Q: What chemical problem does this site on HypC, a hydrogenase assembly chaperone from Clostridia, pose for a nanobody?

A: It mixes greasy helical side chains with charged residues, strands and loops. A binder must cover the hydrocarbon without stranding polar groups. All structures and binding effects here are computed, not measured.

Q: These are the sequences, each numbered sequentially rather than by an antibody scheme.

Target: MCVALPGKIVELNGNLATVDFNGNKVVADSGLVNVAIGDNVLVHAGCIIQKMDDKLANEMNELFNEIEGLSI

Starting nanobody: QVQLQESGGGSVQPGGSLTLSCAASGYIHNIFLMGWFRQAPGKENEGVAAIFMLDGATTYADSVKGRFTISRDNAKDTVYLRMNSLKPEDTAIYYCASFDLDFEYQRLLRYWGQGTQVTVSS

In silico complex, binder last:
């Protein structure tokens, strides 16, 4: 699934990162972006394409909750 | 920076249809998501539908699933909301929203249109 949701890196193994999307873990290629455990990232087409700070990741998650019918 | 122009609102009888459109222009970083929100008199603002601009994935409020369809024009930063089987409870001001990601300054930029009235008379 190439959904541009923020995820958090929970494990690194070579050029593969395990990214946690609110309990759903997906393995993504980390070769394009220097990442560390705890980083917030966007994944597209199985690849990490961008890092972001905690504030921005939180704002994006809040927006998704608003849109998923959790009305503000 | 970003300007949103809505059109397509109006009055319709229950069971009718309307199509809203929203075009984004101006200085754009990375429009990540465009969507529609609505506010009925005396009610809180609620999300209606959204589309992810990267892959075209869509999401809908439960109250509109199966009746409303959001789509985009890939050649433009434009989204549409096709509203079918309209009900009196769909009466609201509908706002287009654009969510632009500025990775340079790590911020989510939110832009709103002026709103377009949709009225479904019973």
């Amino acid at each position: 699934m190439c959904v541009a949701l923020p995820g958090k890196i929970v494990e690194l193994n070579g050029n593969l990162a395990t990214v946690d999307f609110n309990g759903n873990k997906v393995v993504a290629d980390s070769g394009l972006v220097n990442v560390a455990i705890g980083d917030n990232v966007l994944v597209h087409a199985g690849c990490i394409i961008q890092k972001m700070d905690d504030k921005l990741a939180n704002e994006m998650n809040e927006l998704f909750n608003e849109i998923e019918g959790l009305s503000i | 920076q970003v300007q949103l122009q809505e059109s397509g609102g109006g009055s319709v009888q229950p069971g009718g249809s309307l199509t809203l459109s929203c075009a984004a222009s101006g200085y754009i970083h990375n429009i990540f998501l465009m969507g529609w929100f609505r506010q009925a008199p005396g009610k809180e603002n609620e999300g209606v539908a959204a589309i992810f601009m990267l892959d075209g994935a869509t999401t809908y409020a439960d109250s509109v699933k199966g009746r409303f369809t959001i789509s985009r024009d890939n050649a433009k930063d434009t989204v549409y909301l096709r509203m079918n089987s309209l009900k009196p409870e769909d009466t609201a001001i509908y706002y287009c929203a654009s969510f632009d990601l500025d990775f340079e300054y790590q911020r989510l930029l939110r832009y709103w249109g002026q709103g377009t009235q949709v009225t479904v008379s019973s």

The start is our baseline. What happens with the nanobody mutations Phe52 to Thr, Phe99 to Gly and Leu101 to Phe?

A: The original residues touch target Phe64, Leu63 and Met60, respectively. The variant ranks far lower, with no reliable pose. Removing two rings probably uncovers the helix, though the mutations cannot be judged separately.

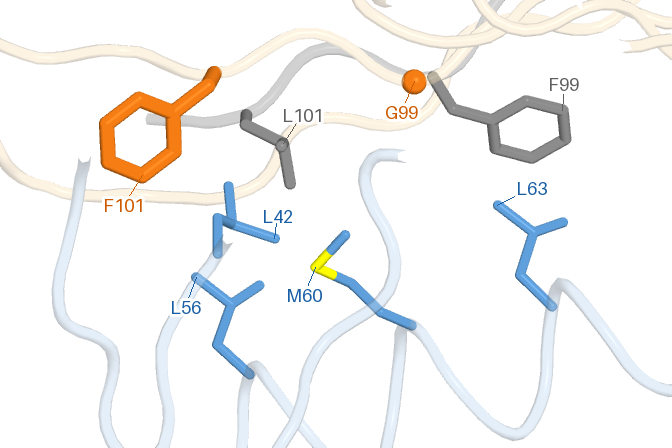
Leu101 to Phe and Phe99 to Gly, overlaid on the baseline pose near target Met60 and Leu63, with old side chains gray, new ones orange and target residues blue. Dashes in these pictures mark polar contacts in a single prediction; the text counts only contacts that most of the models share.

Q: What about Phe32 to Leu, Leu101 to Glu and Phe103 to Leu?

A: Phe32 lies against target Ala4, Met60 and Phe64, Leu101 against Met60, and Phe103 against Leu42, Gln50 and Leu56. Predicted affinity is lower, and the placement is uncertain. Smaller side chains and a charge beside methionine may all fit poorly.

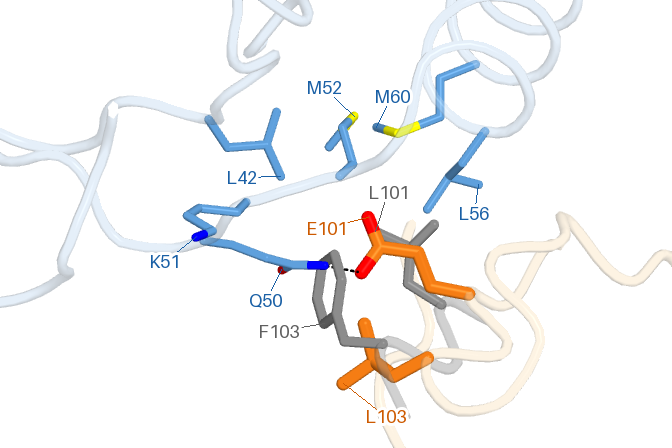
Phe103 to Leu and Leu101 to Glu, with target Leu42, Gln50, Leu56 and Met60.

Q: And Phe32 to Tyr, Phe103 to His and Arg107 to Tyr?

A: Both phenylalanines pack as described, while Arg107 grazes target Leu56. This scores below the baseline. Tyr32 hydrogen-bonds to the target's Ala4 backbone, and Tyr107 makes only glancing contact. His103 bonds to target Gln50 but gives up Leu42 and Leu56, a possible cost.

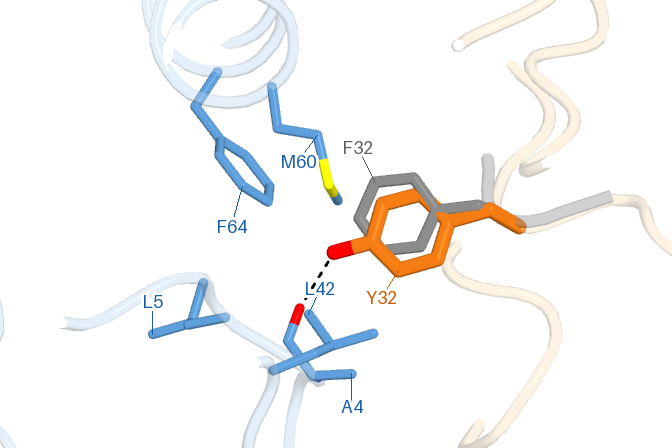
Phe32 to Tyr, with target Ala4, Met60 and Phe64.

Q: How does Ala50 to Asn fare?

A: Ala50, in CDR2, touches target Ile67. The mutation is predicted to be tolerated, with no real change, and is not kept. Asn50 touches the same residue, which apparently offers its amide nothing.

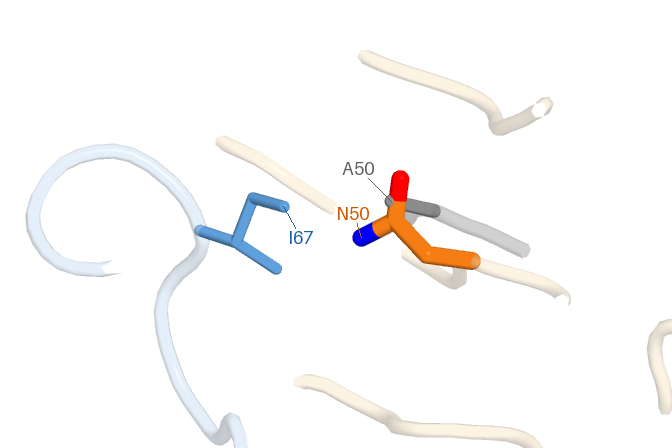
Ala50 to Asn, with target Ile67.

Q: What about Phe32 to Tyr alone?

A: This CDR1 ring sits among target Ala4, Met60 and Phe64. The mutation is predicted to boost binding and joins the baseline. Tyr32 packs on target Ala4, Met60 and Leu63 and hydrogen-bonds to the Ala4 backbone. Its hydroxyl likely adds a polar anchor while the ring still covers hydrocarbon.

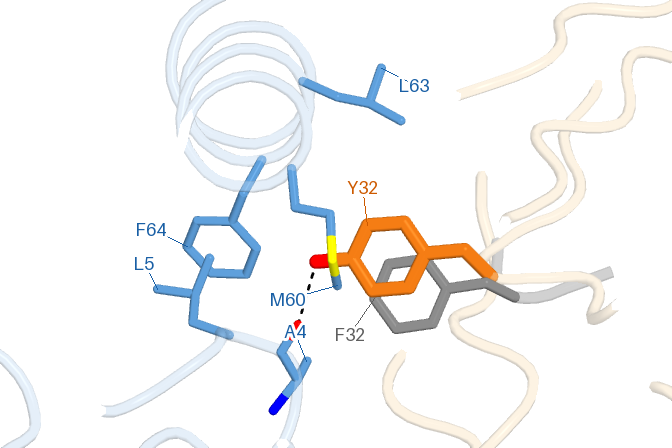
Phe32 to Tyr, with target Ala4, Met60, Leu63 and Phe64.

Q: And Tyr32 to Asp, Leu54 to Ile and Asp55 to Trp?

A: Tyr32 holds that anchor, Leu54 touches target His44, and Asp55 brushes Val3 and Ala4. The variant ranks lower. Trp55 reaches target Leu42, His44 and Ile49, but Asp32 and Ile54 find no stable partners, and the nanobody shifts, losing contacts with target Ile67. The new packing seemingly cannot compensate.

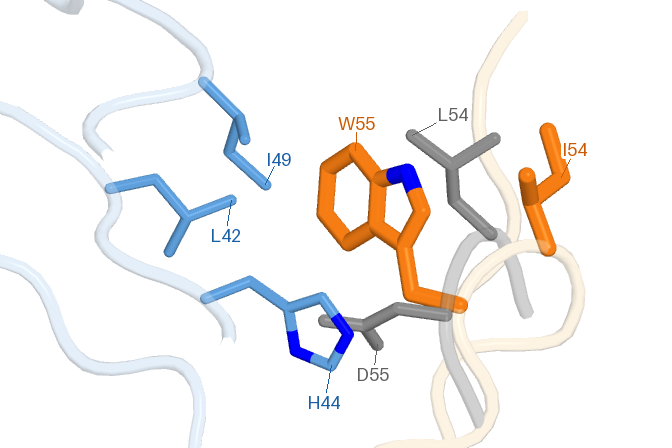
Asp55 to Trp and Leu54 to Ile near target Leu42, His44 and Ile49, with the baseline overlaid on the new pose.

Q: What of Phe99 to Met, Leu101 to Ile and Phe103 to Asn?

A: In CDR3, Phe99 covers target Leu63, Leu101 covers Met60, and Phe103 meets Gln50, Met52 and Leu56. The set is predicted to diminish binding. Met99 retains its partner, but Ile101 makes only light contacts and Asn103 just bonds to target Gln50. Lost nonpolar coverage is a plausible cause.

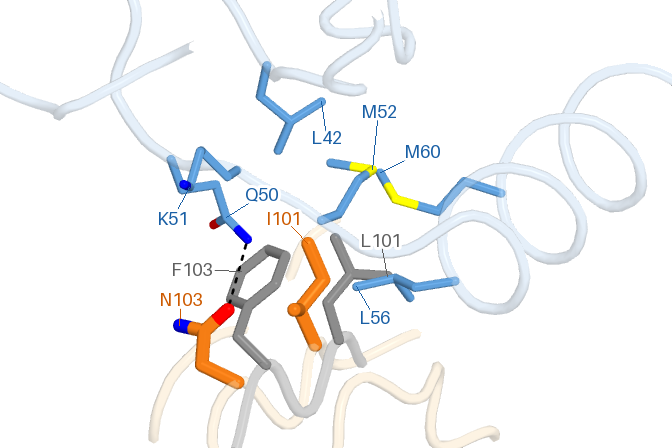
Phe103 to Asn and Leu101 to Ile, with target Gln50, Met52, Leu56 and Met60.

Q: And Met53 to Glu, Leu54 to Glu and Phe103 to Arg?

A: Met53 has no lasting contact, Leu54 rests on target His44, and Phe103 on Gln50, Met52 and Leu56. This scores above the baseline and replaces it. Glu53 stays free, Glu54 hydrogen-bonds to target His44, and Arg103 packs on Ile49 while bonding to Gln50 through backbone and side chain. Nanobody Asp55 also gains a bond to the target's Cys2 backbone. Arginine's length may let it both pack and bond, but no mutation can be credited alone.

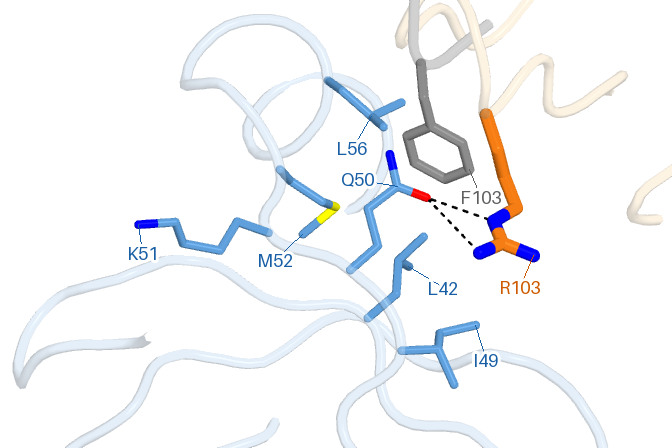
Phe103 to Arg, with target Leu42, Ile49 and Gln50.

Q: Next, Tyr32 to Gln, Phe52 to Tyr and Asp55 to Thr?

A: Tyr32 and Asp55 bond to the target backbone at Ala4 and Cys2, and Phe52 covers target Met1, Val3 and Phe64. Predicted affinity is much lower. Gln32 barely reaches the helix, Thr55 disengages, and Tyr52 turns to target Phe64, Ile67 and Glu68. Releasing the target's N-terminus probably outweighs the new bond to Glu68.

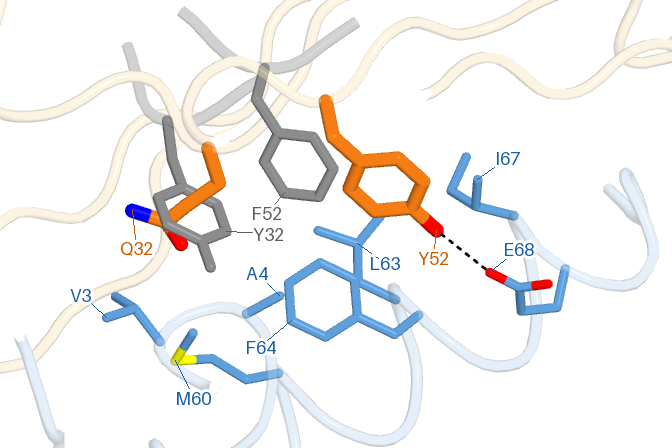
Tyr32 to Gln and Phe52 to Tyr, with target Val3, Ala4, Phe64 and Glu68.

Q: What about Thr59 to Ser, Leu101 to Asn and Arg107 to Tyr?

A: Thr59 has no steady partner, Leu101 packs on target Leu56 and Met60, and Arg107 forms a salt bridge with target Glu59, despite sitting near the like-charged Lys55. The variant ranks far lower and has no dependable pose. Losing both a greasy contact and an ion pair could explain it.

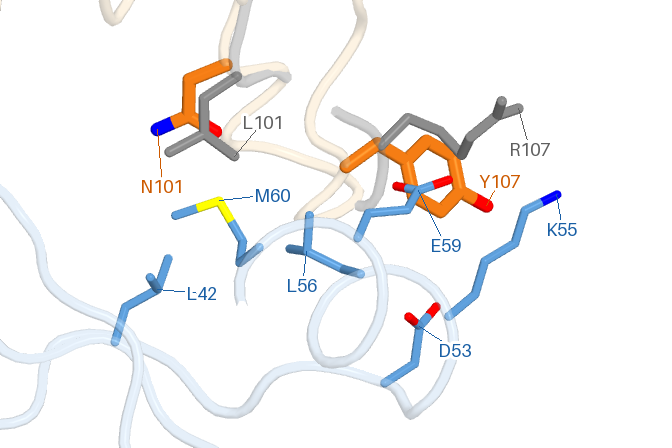
Arg107 to Tyr and Leu101 to Asn, overlaid on the baseline pose near target Lys55, Leu56, Glu59 and Met60.

Q: And Tyr32 to Ser, Asp55 to Ile and Phe99 to Val?

A: Tyr32 and Asp55 grip the target's N-terminal backbone, and Phe99 covers its Leu63. These mutations are predicted to be severely damaging. No convincing pose emerges, perhaps because polar anchors and aromatic bulk vanish together.

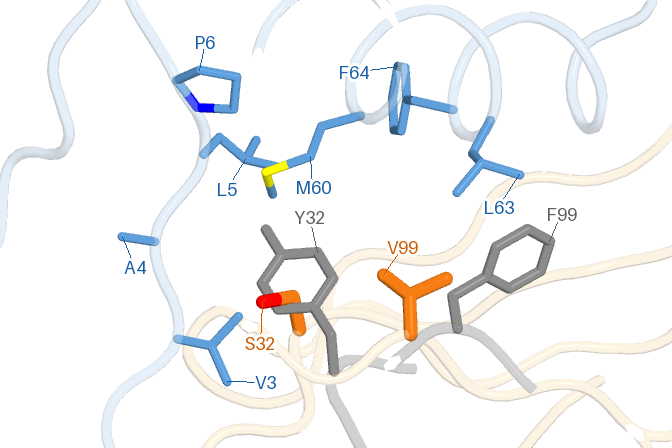
Tyr32 to Ser and Phe99 to Val, with target Ala4, Met60, Leu63 and Phe64.

Q: How about Ala57 to Ser?

A: Ala57 touches target Met1. The variant ranks about level with the baseline, which stays. Ser57 keeps that contact, and its hydroxyl appears to add little.

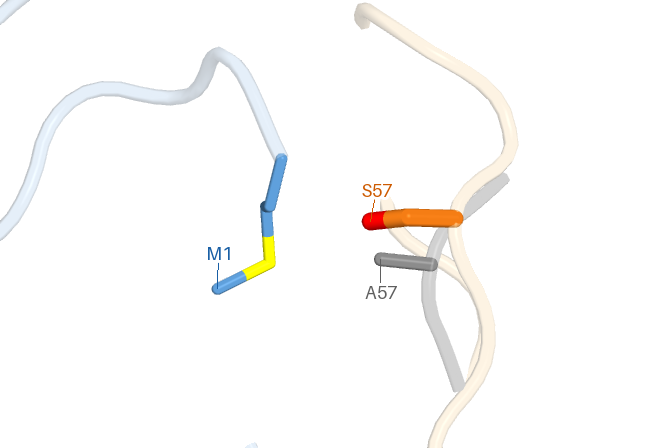
Ala57 to Ser, with target Met1.

Q: And Leu33 to Asp?

A: Leu33, in CDR1, packs against target Leu63. This scores far below the baseline, and the pose becomes uncertain. A carboxylate there would likely shed water without finding a compensating partner.

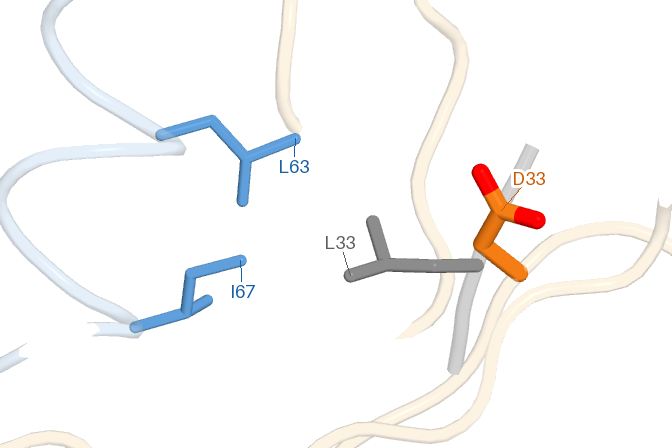
Leu33 to Asp, overlaid on the baseline pose near target Leu63 and Ile67.

Q: What does Phe52 to Leu do?

A: Phe52 spans target Met1, Val3 and Phe64. Predicted affinity is far lower. Leu52 makes no lasting contact, and nanobody Asp55 loses target Cys2. Being hydrophobic seems insufficient here without the ring's reach and flat face.

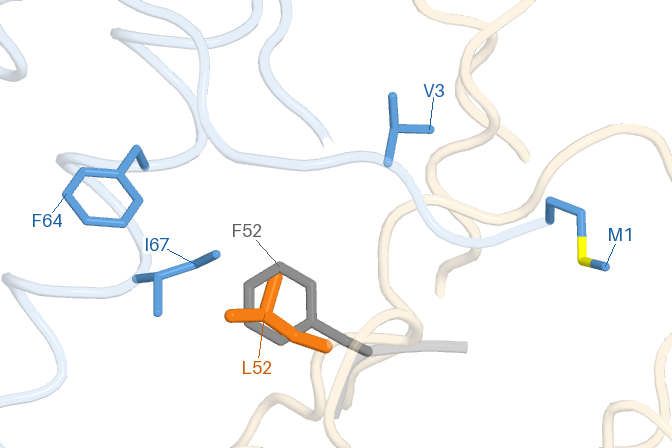
Phe52 to Leu, with target Met1, Val3 and Phe64.

Q: And Gln106 to Pro?

A: Gln106 bonds to the target backbone at Lys51 and Asp53 and packs on Met52, Asp53 and Leu56. The mutation is predicted to diminish binding sharply. Pro106 keeps only target Leu56. Proline cannot donate hydrogen bonds and may also distort CDR3.

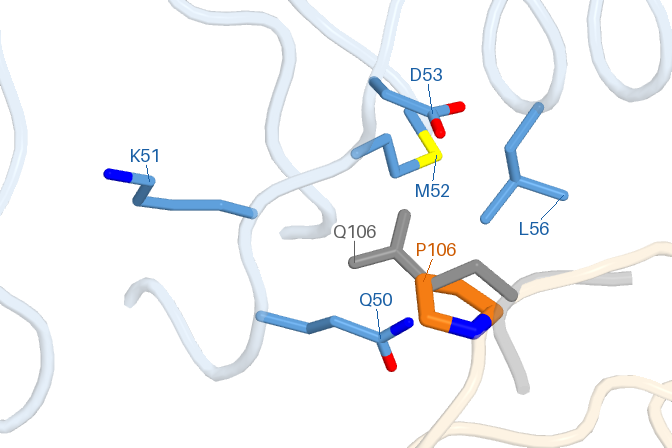
Gln106 to Pro, with target Lys51, Met52, Asp53 and Leu56.

Q: What about His29 to Ser, Ala50 to Thr and Ala57 to Ser?

A: His29 and Ala50 have no steady partners in this baseline, and Ala57 touches target Met1. The combination is predicted to be advantageous and becomes the baseline. Ser29 stays free, Thr50 brushes target Ile67 and Leu70, and Ser57 grazes Met1. Nanobody Glu54 gains packing on target Val3 and His44, and framework Lys65 bonds to the target's Ile72 backbone. The mutated residues' own contacts explain little, so the benefit may be indirect.

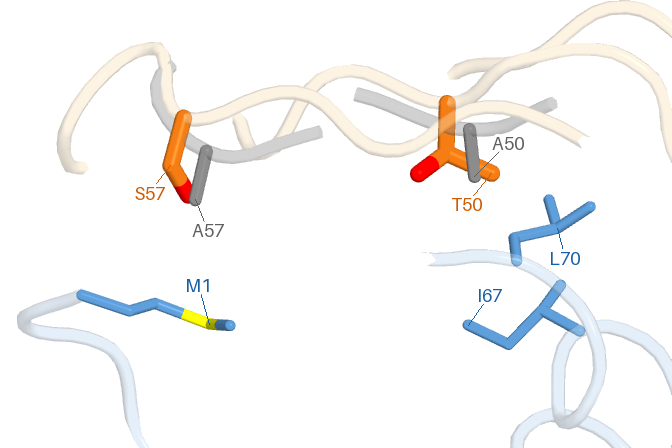
Ala50 to Thr and Ala57 to Ser, with target Met1, Ile67 and Leu70.

Q: And Phe52 to Glu?

A: The ring still covers target Met1, Val3 and Phe64. The variant ranks much lower. Glu52 touches target Val3 and bonds to its backbone, but abandons the others, while nanobody Glu54 and Asp55 lose their bonds to target His44 and Cys2. The ring probably helps position its neighbours.

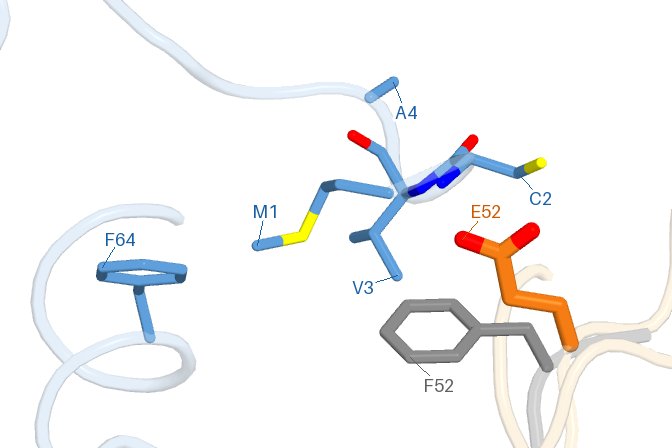
Phe52 to Glu, with target Met1, Cys2, Val3 and Phe64.

Q: What of Leu33 to Phe, Thr50 to Asn and Leu108 to Phe?

A: Leu33 meets target Leu63, Thr50 skims Ile67 and Leu70, and Leu108 lies along Glu59, Met60 and Leu63, its backbone bonding to Glu59. This scores far below the baseline, without a trustworthy pose. Two added rings may overcrowd the helix.

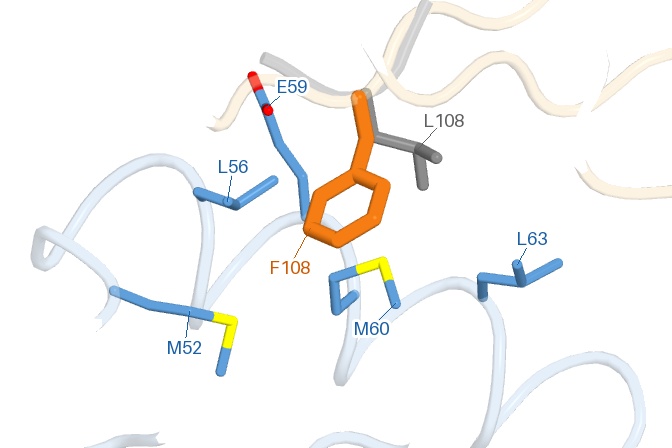
Leu108 to Phe, overlaid on the baseline pose near target Glu59, Met60 and Leu63.

Q: And Thr50 to Ser?

A: Thr50 lightly touches target Ile67 and Leu70. Predicted affinity is lower, so threonine stays. Ser50 grazes only Leu70, and nanobody Asp55 and Arg103 lose packing on target Cys2 and Ile49. Threonine's methyl may help seat the binder, though such faint contacts leave that uncertain.

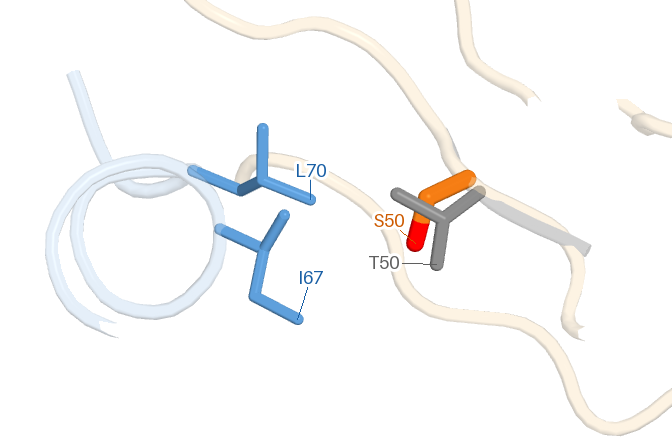
Thr50 to Ser, with target Ile67 and Leu70.

Q: Which design is best overall?

A: The one carrying Ser29, Tyr32, Thr50, Glu53, Glu54, Ser57 and Arg103. It ranks far higher than the start, and its interface is predicted with confidence.

Final nanobody: QVQLQESGGGSVQPGGSLTLSCAASGYISNIYLMGWFRQAPGKENEGVATIFEEDGSTTYADSVKGRFTISRDNAKDTVYLRMNSLKPEDTAIYYCASFDLDREYQRLLRYWGQGTQVTVSS

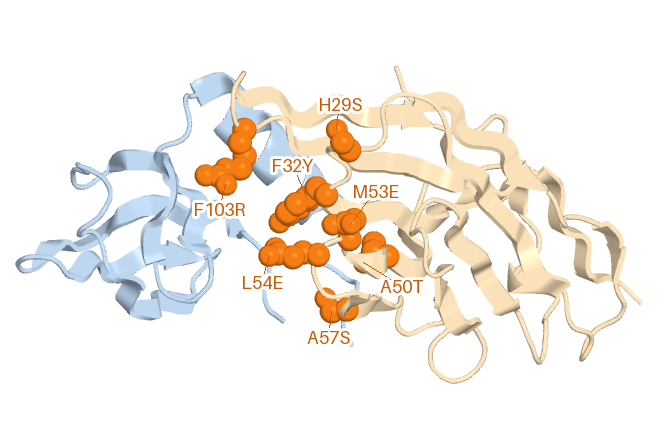
The final complex, with the target pale blue, the nanobody pale orange and side chains that differ from the start as orange spheres.

Q: So what does this target want from a binder?

A: The predictions favor a hydrophobic centre ringed by hydrogen bonds. Nanobody Leu33, Phe99, Leu101 and Leu108 cover the target helix around Leu56, Met60 and Leu63. Position 52 favors phenylalanine, bridging target Phe64 and the N-terminus, and position 32 favors tyrosine, which both packs and bonds to backbone.

Around these, nanobody Gln106 and Asp55 bond to target backbone, and Glu54, Arg103 and Arg110 pair with target His44, Gln50 and Glu66. Threonine is preferred to serine at nanobody position 50. Support is firmest for positions 32, 33, 50, 52 and 106, where single mutations change the outcome.

The predictions disfavor charges at nanobody positions 33 and 52, shrinking the central rings, and proline at 106. They also suggest avoiding extra bulk against the helix, or trading broad packing for an isolated hydrogen bond.